The starting design is a helical minibinder of 92 residues, modelled against a bacterial FeoA-like domain-containing protein associated with ferrous iron transport. All structures and binding outcomes described here are computer predictions, not measurements.

Target sequence: MCLLHMKVGEMACIDALNVNSELKKRLNALGFIRDTNICIKNFGLFKSTVQVMINHSFIALRKSEASLIEVHKI

Starting design: SRNLKEELLSIVRILIAYYKRLAEASPGDGKLQAIYEDLQGAEKKVLEAGVDAEKLREIGEAIVKYLEKNASGAFVMRQVDRIKEVVRKLAN

Folding the sequences together gives this model.
């Protein structure tokens, strides 16, 4: 499933990043790497962002970016 | 409703530009980036609403609630007050 379809408070584990190489480099630098656990903290106004905790950092992803991150609920 | 839509859109665009500058000045601040992206989403909603006064009113109310919860500072709250006036006029 993709990160966009998770619910607030759920824990997820990253399976894949279905993104171009430039976005992949940026997401990897932010800690979005396969097998990393993330916690869904909030969704923005009109679900425009997905806001997560990853490696003790708060990161806001655009809806379009979150839709390209494959995860599984844990 | 066209004039009120254009006023709402103008206010949202002012806020987008403001938060774009703040986010660029603090690129690691996820909260500023979130507000910037959320306001771009609000701009799209205003555009999609056309001149539908009820939709525009609902969008304006959502923006006010969001900013009151997530933002602060005199400049931003002045823009919130402007949105409230537009919402009031849309409600007739």
């Amino acid at each position: 499933m993709c990160l966009l379809h998770m619910k607030v408070g759920e824990m997820a584990c990253i399976d894949a990043l279905n993104v171009n190489s430039e976005l992949k480099k940026r997401l990897n630098a932010l800690g979005f790497i396969r097998d990393t656990n993330i916690c869904i903290k909030n969704f923005g106004l009109f679900k425009s962002t997905v806001q997560v905790m990853i490696n003790h950092s708060f990161i806001a992803l655009r809806k379009s970016e979150a839709s390209l991150i494959e995860v599984h609920k844990i | 409703s066209r004039n009120l839509k254009e006023e709402l859109l103008s206010i949202v665009r002012i806020l987008i530009a403001y938060y774009k500058r703040l986010a660029e000045a603090s690129p690691g601040d996820g909260k500023l980036q979130a507000i910037y992206e959320d306001l771009q989403g609000a701009e799209k909603k205003v555009l999609e609403a056309g001149v539908d006064a009820e939709k525009l009113r609902e969008i304006g109310e959502a923006i006010v609630k969001y900013l009151e919860k997530n933002a602060s500072g005199a400049f931003v709250m002045r823009q919130v007050d402007r949105i409230k006036e537009v919402v009031r006029k849309l409600a007739n």

The binder meets the target with its second and third helices. On helix 2, Glu37 lies against the target's Thr49 and forms a salt bridge with Arg62, while Asp38 sits beside a target loop at Gly44 and Leu45. The same loop presents Phe46 to the binder's Ala42, Lys45, Ile59 and Ala62, and Leu45 to Tyr66. Each new design is compared with the reference, the best design so far, which at first is this one.

The first design changes Gly30 to Ala on helix 2, where the glycine only grazes the target's Phe58 and Ala60. Its rank is essentially unchanged, and the reference stays. The added methyl group rests on Phe58, but so small a contact apparently counts for little.

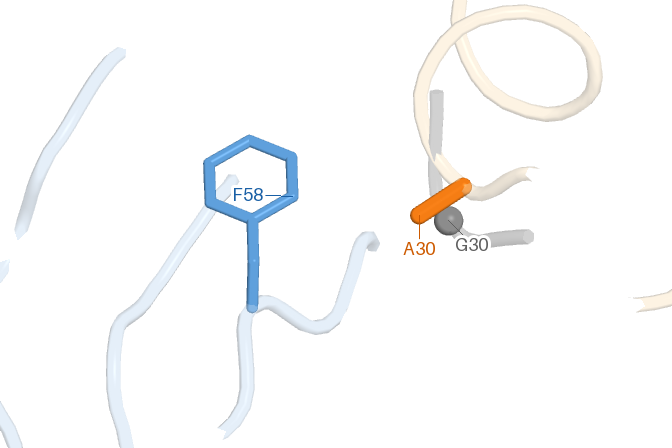
Gly30 to Ala beside the target's Phe58, with the old side chain in gray, the new one in orange and target residues in blue. The close-ups each come from a single predicted structure, whose polar contacts are dashed; the text counts only contacts that most of the models share.

A turn further along, Gln33 makes no lasting contact with the target. Mutating Gln33 to Tyr is computed to be favorable, and this design becomes the reference. The tyrosine reaches Ala60 on a target strand, and its broad ring probably covers nonpolar surface that the flexible, polar glutamine left open.

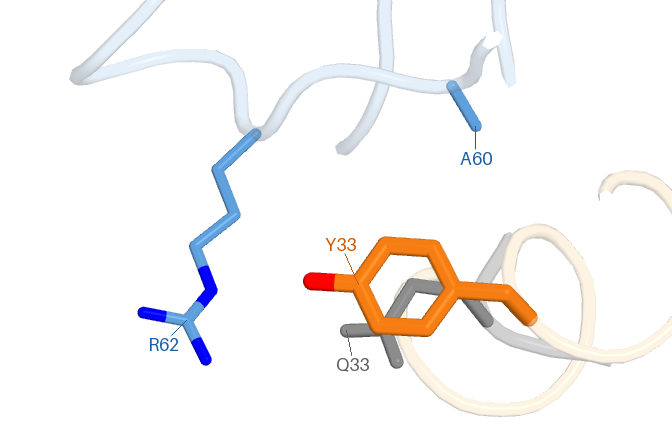
Gln33 to Tyr, with the target's Ala60 and Arg62.

Tyr33 to Met then replaces the ring on Ala60 with a flexible nonpolar chain. The design ranks worse, so tyrosine is kept. The complex can no longer be placed reliably, which leaves no new contacts to inspect. Hydrophobicity alone seems insufficient here, and the ring's shape or rigidity may matter.

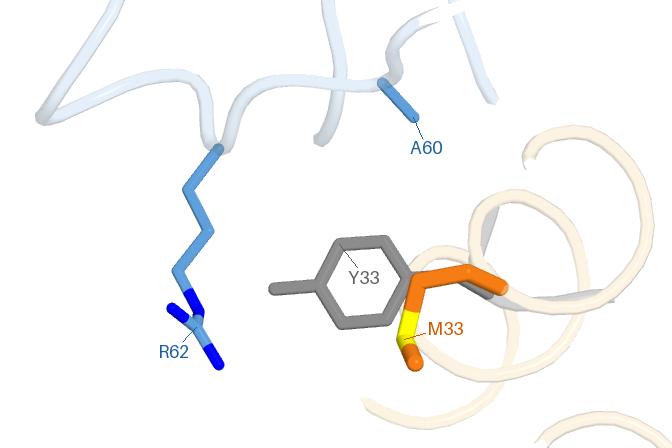
Tyr33 to Met, with the target's Ala60 and Arg62.

The binder's Ala42 lies directly against the target's Phe46. Changing Ala42 to Val is expected to reduce affinity sharply, and the mutation is dropped. No dependable binding arrangement emerges. Valine branches close to the backbone and suits a helix less well than alanine, so it may crowd the phenyl ring or disturb the helix beneath it.

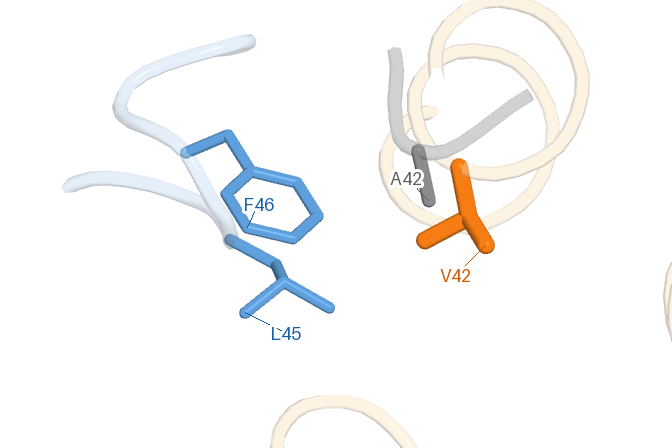
Ala42 to Val, with the target's Leu45 and Phe46.

Glu37 to Gln removes the charge from the binder residue that touches Thr49 and pairs with Arg62, while preserving its size. The result is inferior by the score and is set aside. Its position on the target is uncertain, but an amide cannot form a salt bridge, and it plausibly offers nothing to compensate.

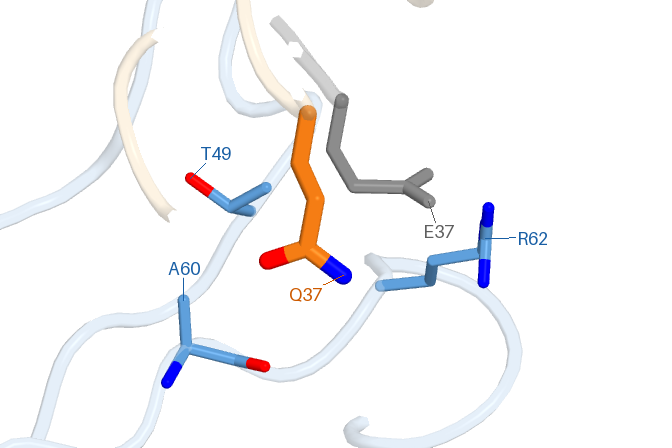
Glu37 to Gln, with the target's Thr49, Ala60 and Arg62.

The binder's Asp38 nestles against Gly44 and Leu45, hydrogen bonding to the Leu45 backbone and to Thr49. Lengthening it by a methylene group, Asp38 to Glu, is computed to be strongly unfavorable, and aspartate stays. The variant has no well-defined placement. Since the charge is the same, the likely cause is geometry: hydrogen bonds need particular distances and angles, which a longer chain may overshoot.

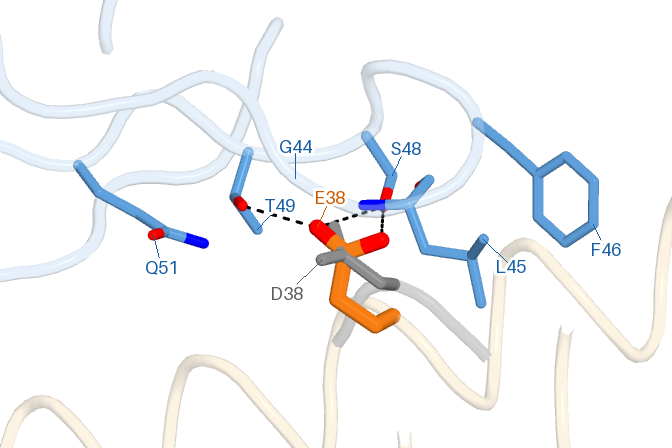
Asp38 to Glu, with the target's Gly44, Leu45, Phe46, Ser48, Thr49 and Gln51.

Glu37 to Asp shortens the side chain that meets the target's Thr49 and Arg62 but keeps its charge. This design ranks far worse and is discarded. Again the docking is unresolved. Aspartate may be too short to reach the arginine or cover the threonine, and it is also a poorer helix former.

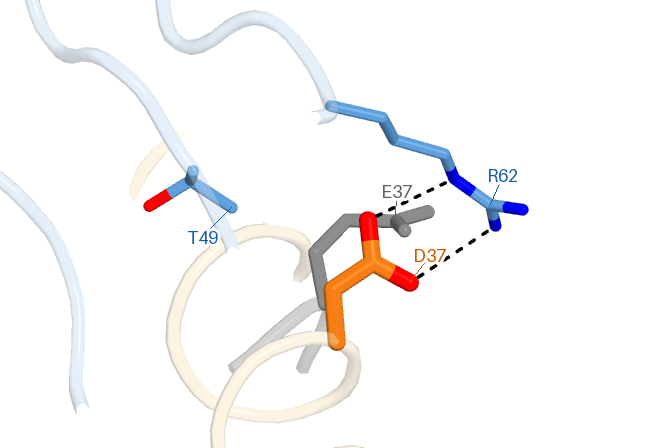
Glu37 to Asp, with the target's Thr49 and Arg62.

Glu37 to Trp puts a large aromatic group in place of the same Thr49 contact and Arg62 salt bridge. The mutation is expected to enhance affinity greatly, and the design becomes the reference. Tryptophan spreads across Thr49, Ala60 and Arg62, while the binder's Tyr33, though retained, loses its contact with Ala60. The indole probably buries enough of these strands to outweigh the lost charge pair, and aromatic rings can also interact well with arginine. Read this way, glutamine and aspartate each gave something up without adding surface.

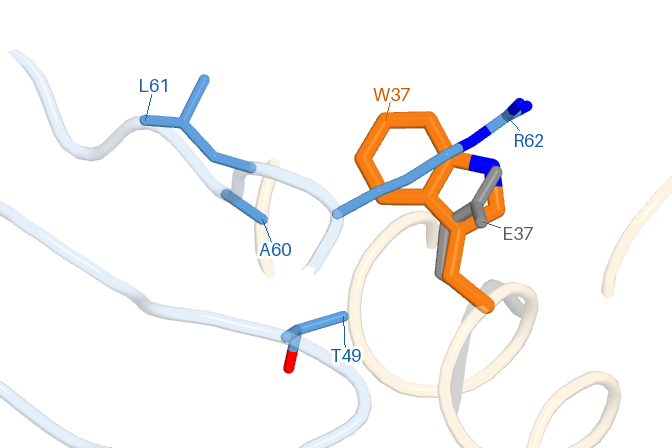
Glu37 to Trp, with the target's Thr49, Ala60, Leu61 and Arg62.

On helix 3, Ile63 only brushes the target's Leu45. The design carrying Ile63 to Phe is far inferior by the score and is not kept. Phenylalanine gets no better hold on Leu45, and the binder's Ala42 loses contact with Phe46. The bulky ring may shift the helices around the target loop.

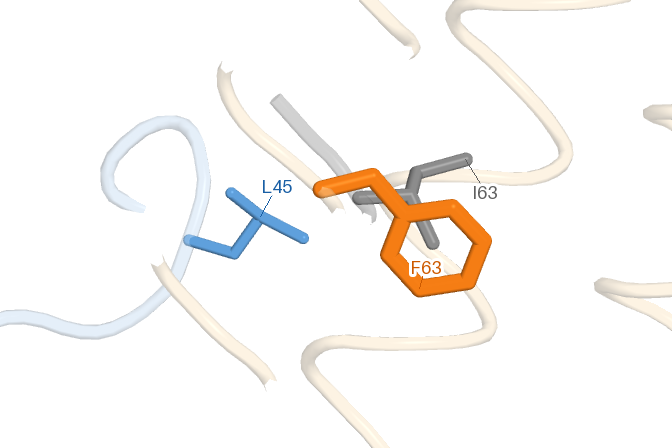
Ile63 to Phe, with the target's Leu45.

Back on helix 2, Ala34 rests against the target's Gln51. Mutating Ala34 to Leu is computed to be unfavorable, so alanine remains. Leucine touches Thr49 as well as Gln51, but a hydrogen bond that the reference makes from Asp38 to the Thr49 backbone disappears. The extra bulk seems to gain its contact at the expense of a more valuable one nearby.

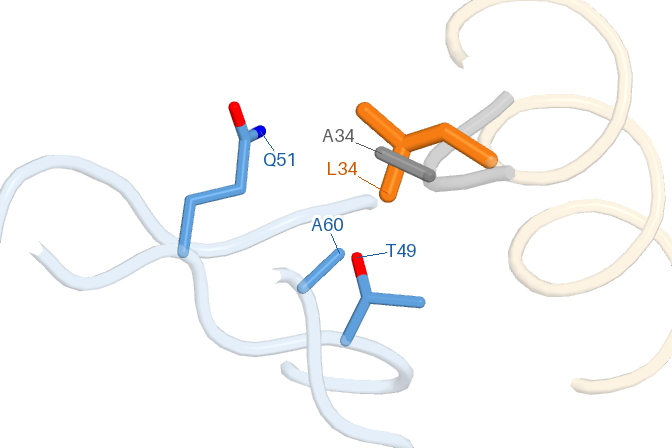
Ala34 to Leu, with the target's Thr49, Gln51 and Ala60.

Ile63 to Asp exchanges the nonpolar side chain at the edge of Leu45 for a small charged one. The score is about level, and the reference keeps isoleucine. Aspartate makes only glancing contact with Leu45 and Phe46. This position apparently contributes little to the interface, and the earlier difficulty with phenylalanine may have been one of size.

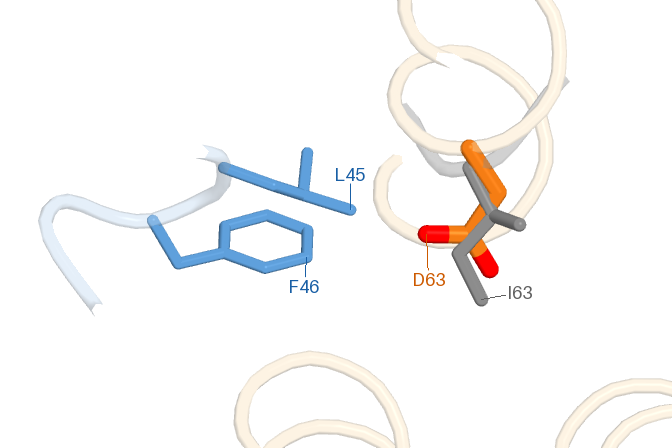
Ile63 to Asp, with the target's Leu45 and Phe46.

In the current reference, Asp38 touches the target's Gly44, Leu45 and Thr49, and hydrogen bonds to the backbone of the latter two and to the Thr49 side chain. With Asp38 to Val, the design ranks far worse and is abandoned. It finds no reliable seat on the target. Valine's side chain cannot hydrogen bond, so this result and the glutamate one together suggest a need for both polarity and short reach.

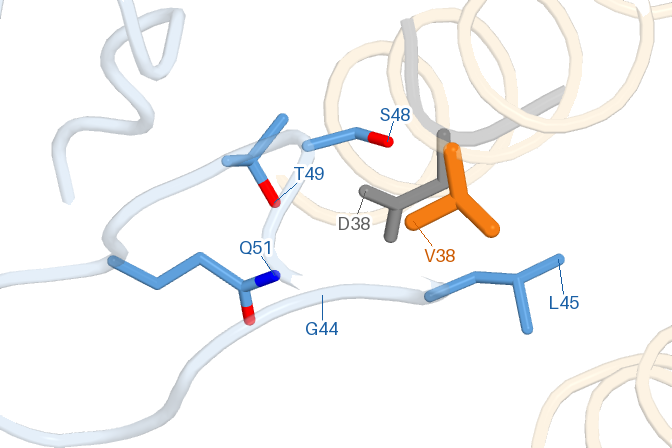
Asp38 to Val, with the variant laid onto the earlier design's pose beside the target's Gly44, Leu45, Ser48, Thr49 and Gln51.

Ala62 to Gly removes a methyl group on helix 3 that touches the target's Phe46. This is expected to reduce affinity, and the reference is unchanged. Glycine loses the Phe46 contact and merely skims Leu45. It probably leaves a gap beside the ring, and its flexibility may also loosen the helix.

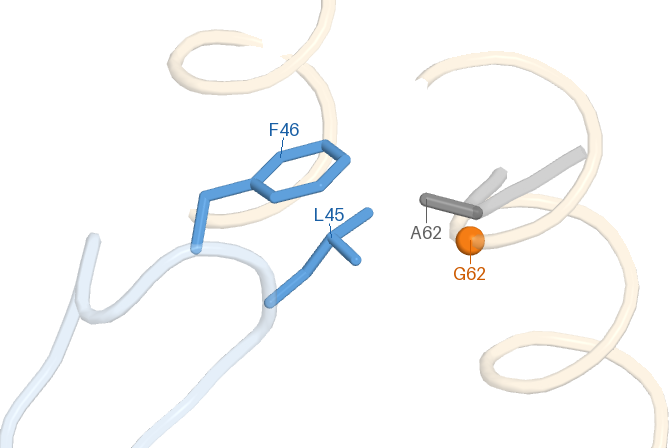
Ala62 to Gly, with the target's Leu45 and Phe46.

One turn on, the binder's Tyr66 lies against Leu45. Tyr66 to Ile is computed to be highly unfavorable and is not carried forward. The modelled complex is too uncertain to show new contacts. Isoleucine is nonpolar, but it is shorter and branched, and may be unable to cover the leucine as a flat ring does.

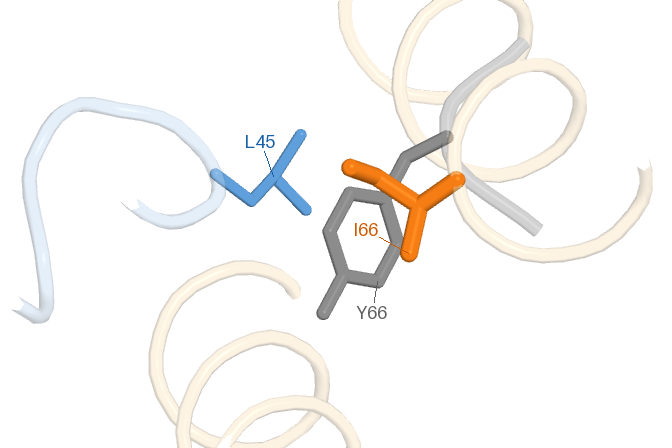
Tyr66 to Ile, with the target's Leu45.

Gln40, on helix 2, has no persistent contact with the target. The design with Gln40 to Glu is superior by the score and becomes the reference. Glutamate makes only light contact with Arg62, without a defined salt bridge. Charge attraction can act across a gap, however, so it may restore some of the complementarity given up when Glu37 became tryptophan.

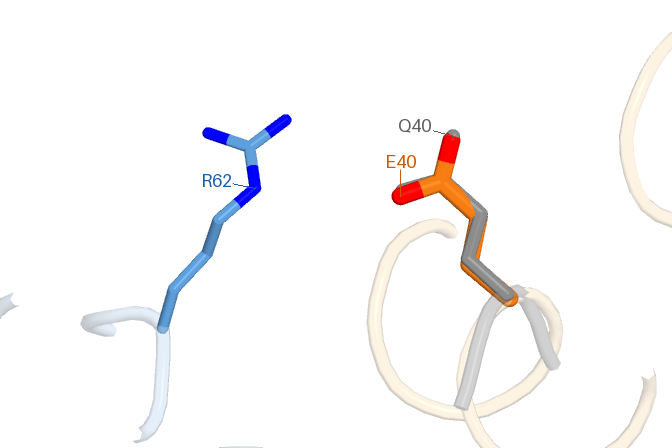
Gln40 to Glu, with the target's Arg62.

Glu40 to Ser replaces that acid at the fringe of Arg62 with a short, neutral side chain. The design ranks much worse, and glutamate is retained. Serine makes no stable contact, and the binder's Trp37 loses a contact with the target's Leu61 that it has in the reference. Position 40 may therefore help to seat the tryptophan as well as supply charge.

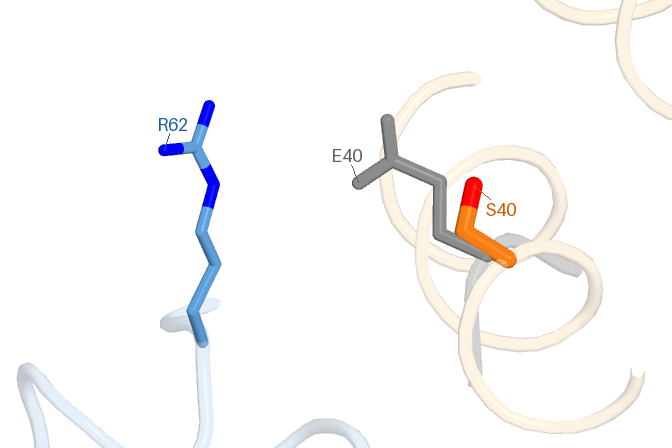
Glu40 to Ser, with the target's Arg62.

Glu40 to Tyr places an aromatic ring at the same spot near Arg62. A large reduction in affinity is expected, so the reference stands. Tyrosine does not engage the target, Trp37 comes away from Ala60 and Leu61, and Asp38 loses its hydrogen bond to the Thr49 backbone. Both neutral replacements thus unsettle neighboring contacts, although the light touch of Glu40 does not by itself explain losses this large.

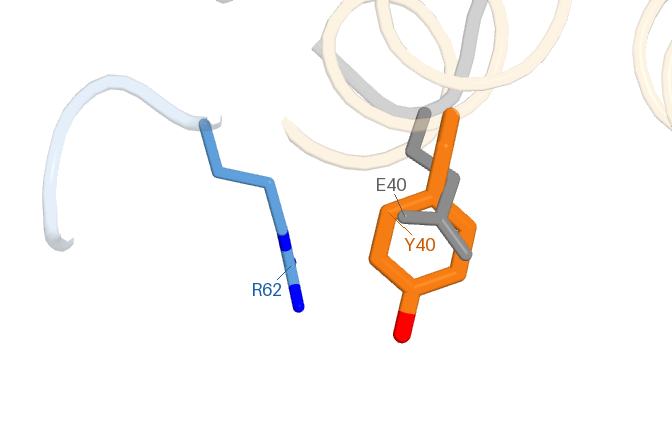
Glu40 to Tyr, with the target's Arg62.

The best design overall carries Gln33 to Tyr, Glu37 to Trp and Gln40 to Glu. It ranks far better than the starting design, and its interface is predicted with confidence.

Final design: SRNLKEELLSIVRILIAYYKRLAEASPGDGKLYAIYWDLEGAEKKVLEAGVDAEKLREIGEAIVKYLEKNASGAFVMRQVDRIKEVVRKLAN

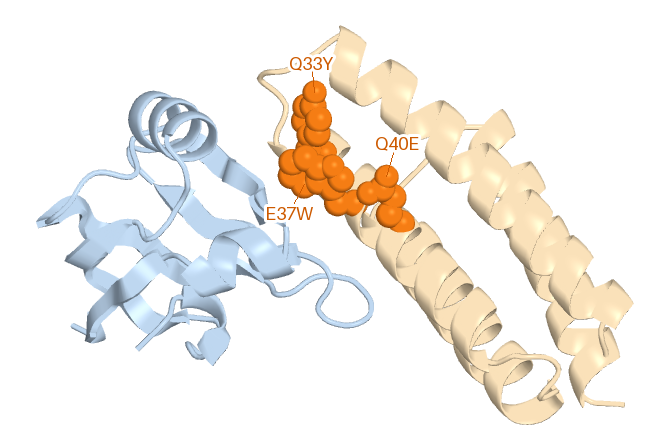
The whole final complex, with the target in pale blue, the binder in pale orange and the side chains that differ from the start as orange spheres.

Against this target, the predictions favor a binder that covers the strands and fits closely around the adjacent loop. On the strands, they favor a large aromatic side chain at binder position 37, lying across Thr49, Ala60, Leu61 and Arg62, and an acidic one at position 40 near Arg62. Tyrosine is preferred to glutamine or methionine at position 33, although that comparison predates Trp37. The binder's Lys31 also meets Phe58, but no mutation tests its importance.

At the loop, the predictions favor aspartate at binder position 38, hydrogen bonded to the target's Leu45, Thr49 and Gln51, with a small residue at position 34 leaving it room. The target's Phe46 is best served by alanines at 42 and 62, alongside the untested Lys45 and Ile59, and its Leu45 by the ring of Tyr66. The changes to avoid are added bulk at 34, 42 or 63, glycine at 62, a short branched residue at 66, glutamine or aspartate at 37, loss of the acid at 40, and any change to the length or polarity of Asp38.